Client: What surface does the binder cover on this target, the PTS lactose/cellobiose transporter subunit IIA from Clostridium innocuum?

Consultant: A long, helical face, with nonpolar side chains along the middle and charged ones around the edges. The structures here are computer models, and every binding outcome is a prediction drawn from them.

Client: Here is the target: MSEADFETAEVKLKEAQTKITEAHKVQTDAIQGETRGDESEYSLLFAHAQDTLMTIYSEINIAKQLLKIFSAYEKRISALEK

And the starting minibinder, 87 residues long: MSSRIAAIVAIILIQIPAALEELSDGSFLDILASFVDRFFRAASGGPPNPPSRRRARSLRERLRDHFRSKKEEVEEMARILEAELRA

Modelled complex:
């Protein structure tokens, strides 16, 4: 029961991480491929998109660790509830 | 030039809402928040919680609202990008 719930949460988290990783790769490839000739092309929109991406990336990483901790303690918590 | 940066931003703005949809769909956040509530309730060993209507919003609701707010920010950035490309 609780193991199925944890597996569902892990799938959702992995799917979210995959999408964020794809976006991060696009960002990194664009930066590495960009010629340094026109810094006036830098926009607040690009900066904001990058900030939002990194924030979600960090939140996903923290959530992964929390899920691992909760999964490890599931049996102990269930025993206390009885 | 501007078109290249716009294409990069558009791709990023597509992936972030898709990731946030998975996070806010009620599976991960509901399970996480429920587990935290169960943990603290069991660890306290105390009496039943008072009616939650007087409490601050549940952790699940706060996390869901957080990710929805992030999704709304991204959708606004997308609208701004569309306006810039149309101009």
């Amino acid at each position: 029961m609780s193991e199925a719930d944890f597996e569902t949460a892990e799938v959702k988290l992995k799917e979210a991480q995959t999408k964020i990783t794809e976006a991060h790769k696009v960002q990194t490839d664009a930066i590495q491929g960009e010629t340094r000739g026109d810094e006036s092309e830098y926009s607040l929109l690009f900066a904001h998109a990058q900030d939002t991406l990194m924030t979600i990336y960090s939140e996903i990483n923290i959530a992964k660790q929390l899920l691992k901790i909760f999964s490890a303690y599931e049996k102990r918590i269930s025993a206390l509830e009885k | 030039m501007s078109s290249r940066i716009a294409a990069i931003v558009a791709i990023i703005l597509i992936q972030i809402p898709a990731a946030l949809e998975e996070l806010s769909d009620g599976s991960f956040l509901d399970i996480l928040a429920s587990f935290v509530d169960r943990f603290f309730r069991a660890a306290s060993g105390g009496p039943p919680n008072p009616p939650s209507r007087r409490r601050a919003r549940s952790l699940r609701e706060r996390l869901r609202d957080h990710f929805r707010s992030k999704k709304e920010e991204v959708e606004e950035m997308a609208r701004i990008l569309e306006a810039e490309l149309r101009a």

With that as the reference, what does the binder mutant S2A/R4N do?

Consultant: It is predicted to be neutral. In the binder's opening loop, A2 gains contact with target Y42, while N4 gives up the arginine's salt bridge to target E34. The two may offset each other, or neither may matter much. The reference stays.

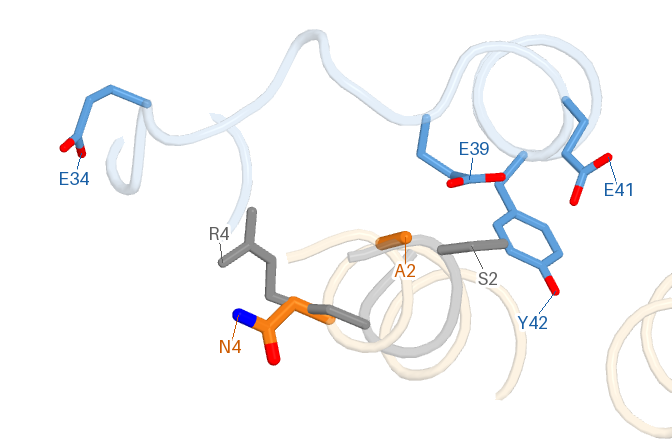
S2A/R4N near target E34, E41 and Y42, with old side chains gray, new ones orange and target residues blue. The close-ups each come from a single predicted structure, whose polar contacts are dashed; some don't hold up in repeat predictions, and the text doesn't count them.

Client: What about I16H/L20F, in the first helix?

Consultant: That is a large predicted loss. In the reference, binder I16 lies against target T52 and L53, and binder L20 against target I56. The mutant cannot be placed reliably. A polar histidine or a bulky ring may fit this mostly nonpolar stretch badly, but the swaps cannot be separated.

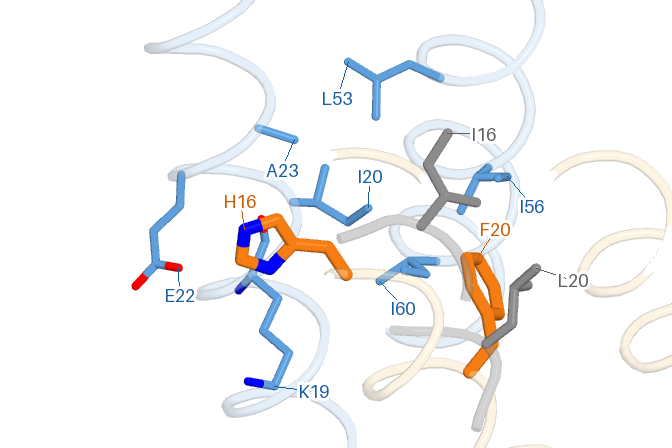
I16H/L20F among target I20, A23, L53 and I56.

Client: And F39K/L81V?

Consultant: It is expected to hurt. Binder F39, in the second helix, rests on target I77, and binder L81, in the third, on target L45. The mutant's position is uncertain, so I can only infer that adding a charge at one hydrophobic contact, or shortening the other, is costly.

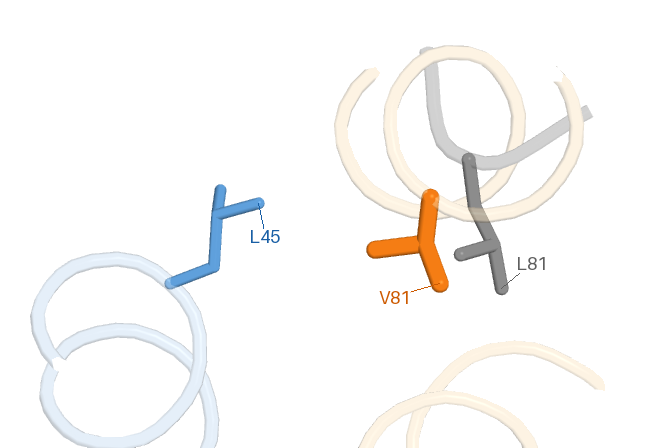
L81V beside target L45.

Client: How does E22Q/R38Q fare?

Consultant: Predicted affinity is lower. Binder E22 has a salt bridge to target K12, though it also sits near the like-charged E15. Binder R38 pairs with target E74 and E81 and hydrogen bonds to S78. Glutamine cannot form salt bridges, a plausible cause, but the model settles on no dependable arrangement.

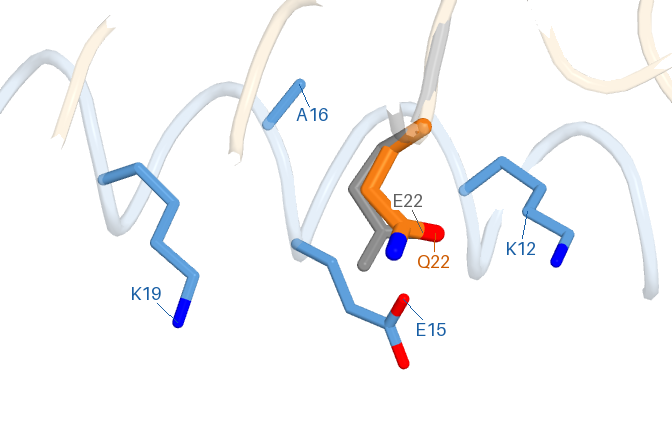
E22Q near target K12, E15, A16 and K19.

Client: What does I12F do by itself?

Consultant: It is predicted to be deleterious. Binder I12, in the first helix, nestles against target Q27. With phenylalanine the docking becomes uncertain, perhaps because a rigid ring fits this space less well.

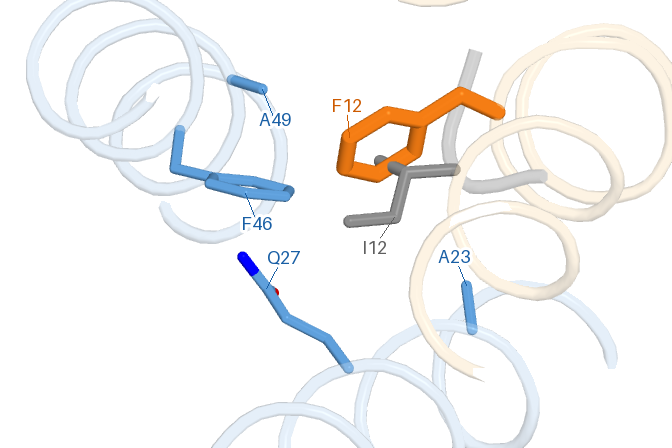
I12F among target A23, Q27, F46 and A49.

Client: And I12S/I31K?

Consultant: That is expected to hurt badly, and no trustworthy complex emerges. Serine has little bulk to offer target Q27. Lysine brings a charge to the second helix where binder I31 touches target D5, F6 and A9. Either could disrupt the packing.

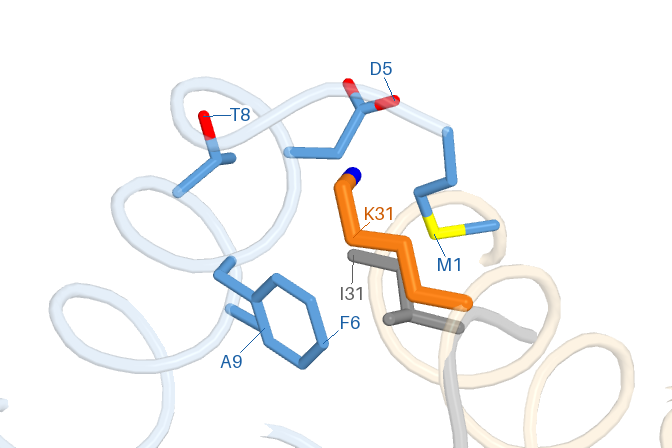
I31K near target M1, D5, F6 and A9.

Client: What happens with E84Q?

Consultant: Predicted affinity is essentially unchanged. Binder E84, in the third helix, only grazes target L45. Glutamine reaches target E41 and Y42 and hydrogen bonds to E41, yet these peripheral contacts seem to add little. The reference is still the starting design.

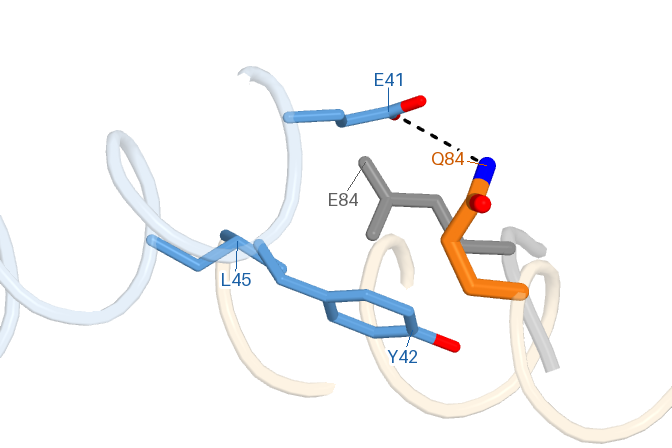
E84Q beside target E41, Y42 and L45.

Client: How about I8P/F35M?

Consultant: That is a predicted gain, and it becomes the reference. In the first helix, P8 keeps the isoleucine's contact with target A30 but lets go of V26. In the second, F35 touches target F70 and I77, whereas M35 reaches M1, F6, L67 and F70. Binder F39 also picks up target F70. Flexible methionine may fit this hydrophobic patch better, though the credit belongs to the pair.

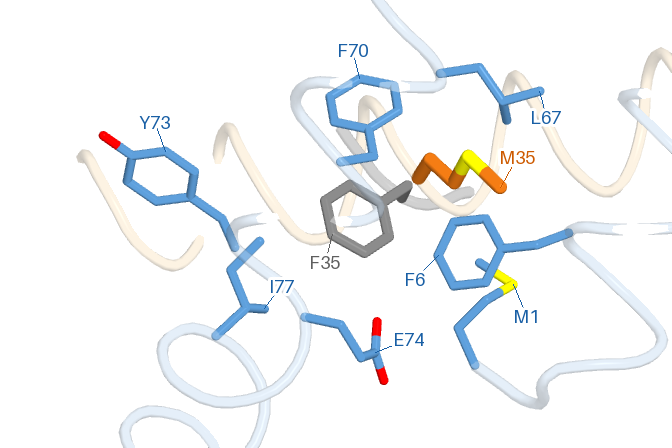
F35M among target M1, F6, L67, F70 and I77.

Client: From there, what does F28Q do?

Consultant: Predicted affinity is far lower. Binder F28, in the second helix, covers target A9, K12 and L13, and the mutant has no reliable placement. A polar amide is probably a poor substitute for a ring lying on those nonpolar groups, which include the lysine's carbon chain.

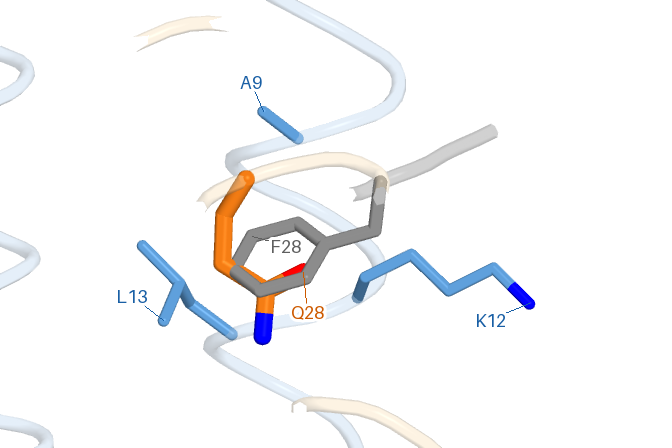
F28Q beside target A9, K12 and L13.

Client: And M77A, in the third helix?

Consultant: It is expected to hurt. Binder M77 spans target L45, H48 and T52, while alanine only brushes L45 and H48. Binder V74 now meets target T52, but binder K70 loses target I56. The site appears to need methionine's reach.

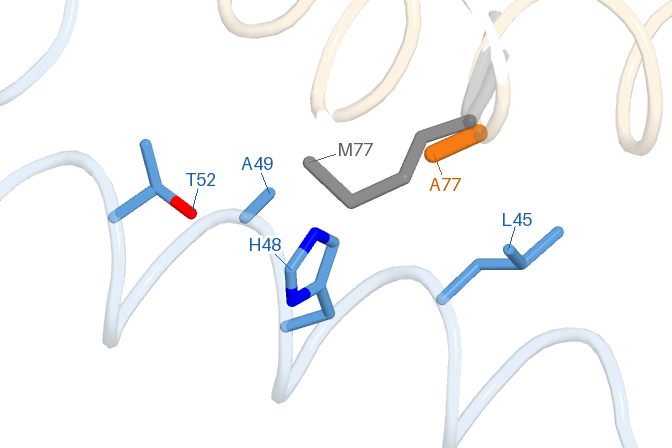
M77A facing target L45, H48, A49 and T52.

Client: What about M77N at the same position?

Consultant: This is predicted to be deleterious too. Asparagine hydrogen bonds to target H48 but gives up methionine's packing. Together the two mutants suggest that a long nonpolar chain is worth more here than a polar bond, so M77 stays.

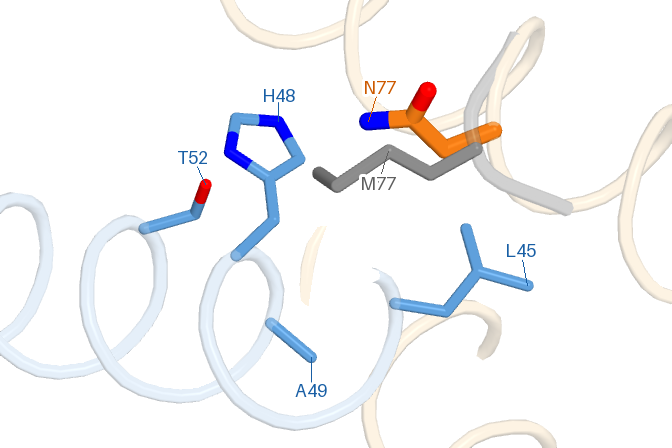
M77N facing target L45, H48, A49 and T52.

Client: What does V9T do?

Consultant: It is predicted to be beneficial and is carried forward. In the first helix, threonine sits on target L45 and F46 just as the similarly shaped valine does, so its own contacts do not explain the result. Binder I12 gains target F46 and A49, and binder S2 gains target E41, which may reflect a small shift in seating.

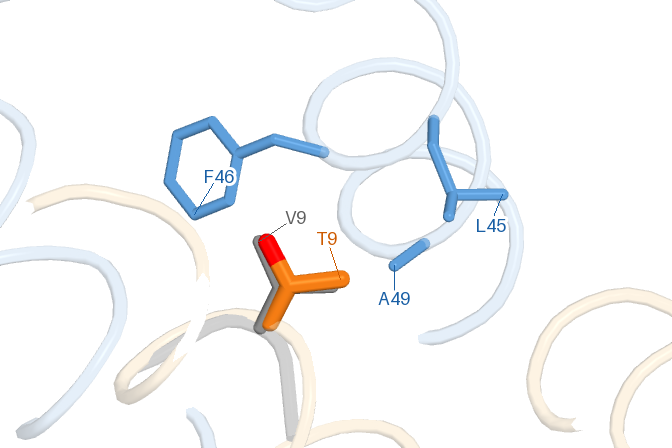
V9T beside target L45, F46 and A49.

Client: And I5L/I31Y on top of that?

Consultant: Predicted affinity is higher, making this the new reference. Binder position 5 touches target F46 with either side chain. Binder I31 contacts target D5, T8 and A9, while Y31 drops T8 and adds M1, F6, L67 and F70. Binder E22 also gains a salt bridge to target K19. The ring's wider coverage is an appealing explanation, but L5 may contribute.

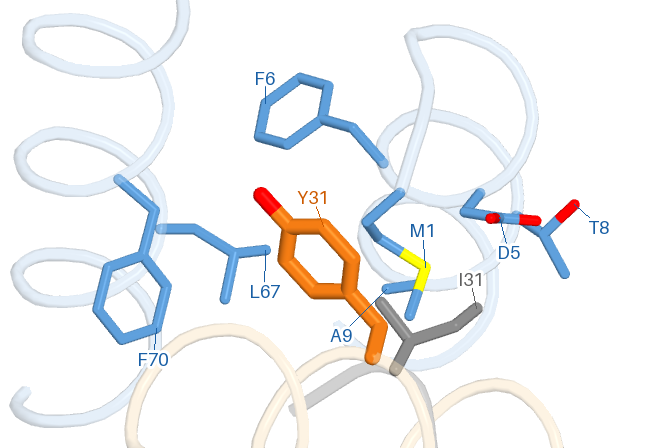
I31Y among target M1, D5, F6, A9, L67 and F70.

Client: What does Y31S do to that design?

Consultant: It is a predicted loss. Serine makes only glancing contact with target D5 and A9. Binder M35 picks up target F6 and L67, apparently without making up for the missing ring. This supports bulk at position 31, though it does not isolate tyrosine's advantage over isoleucine.

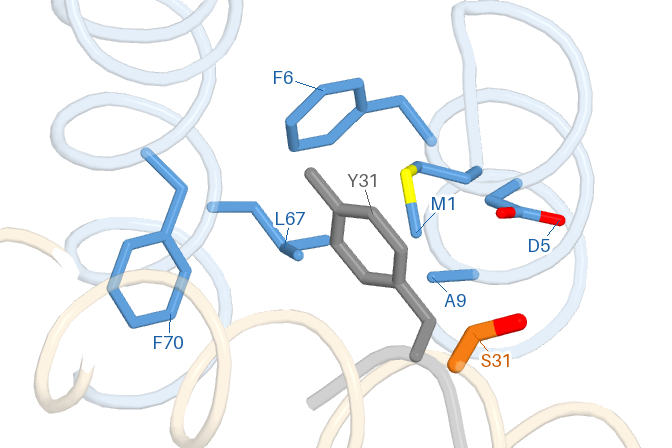
Y31S among target M1, D5, F6, A9, L67 and F70.

Client: How does E22A fare?

Consultant: It is predicted to be neutral, so E22 stays. Alanine keeps contact with target E15 and A16 and loses the salt bridges to K12 and K19. It also removes the like charge near E15, which may compensate. That points toward R38Q in the earlier E22Q/R38Q loss, although the substitution and the background differ.

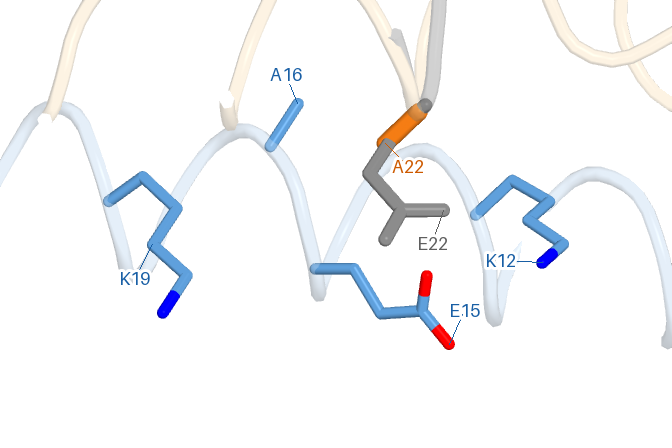
E22A near target K12, E15, A16 and K19.

Client: And G26D/E84L?

Consultant: It is expected to hurt a great deal, and the contacts do not show why. Binder position 26 has no lasting target contact either way. L84 goes beyond glutamate's faint touch on target L45, packing against E41 and Y42 with a backbone hydrogen bond to Y42. Aspartate might disturb the start of the second helix, where glycine allows unusual backbone angles, but neither swap is isolated.

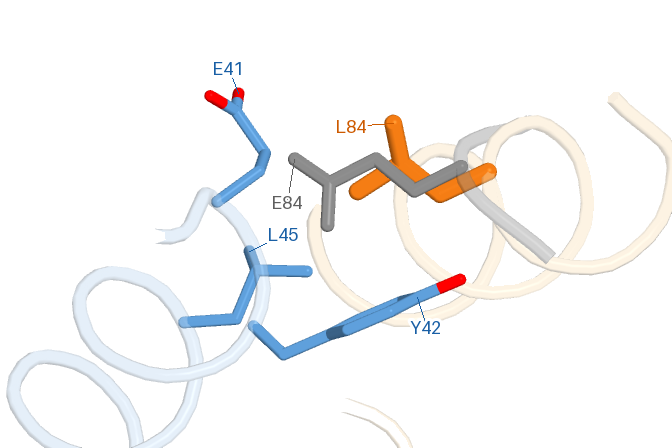
E84L beside target E41, Y42 and L45.

Client: Which design comes out best overall?

Consultant: The one carrying I5L/I8P/V9T/I31Y/F35M. Its predicted affinity is far higher than the starting design's, and its interface is modeled with confidence.

Its sequence is: MSSRLAAPTAIILIQIPAALEELSDGSFLDYLASMVDRFFRAASGGPPNPPSRRRARSLRERLRDHFRSKKEEVEEMARILEAELRA

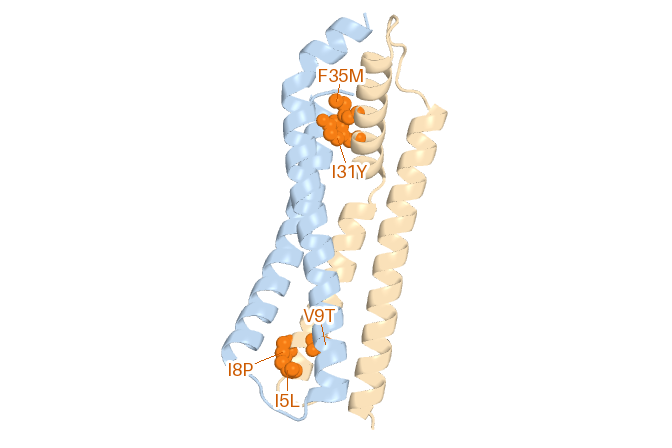
The whole final complex, with the target pale blue, the binder pale orange and side chains that differ from the start as orange spheres.

Client: So what does this target want from a binder?

Consultant: The predictions mainly favor well-fitted nonpolar packing. The clearest cases are an aromatic ring at binder position 28 over target A9 and L13, a large ring at 31 reaching target F6, L67 and F70, and a long nonpolar chain at 77 across target L45, H48 and T52. They prefer isoleucine to phenylalanine at binder position 12, and threonine to valine at 9.

With less certainty, because the evidence comes from paired swaps, they favor binder L5, P8 and M35, keeping hydrophobic I16, L20, F39 and L81, and keeping R38 against target E74 and E81. Extra polar contacts at the rim, as from binder E22 or Q84, bring no clear predicted benefit. Avoid small or polar replacements at binder positions 28, 31 and 77, and be wary of changing G26 and E84 together, since more contacts need not mean higher predicted affinity.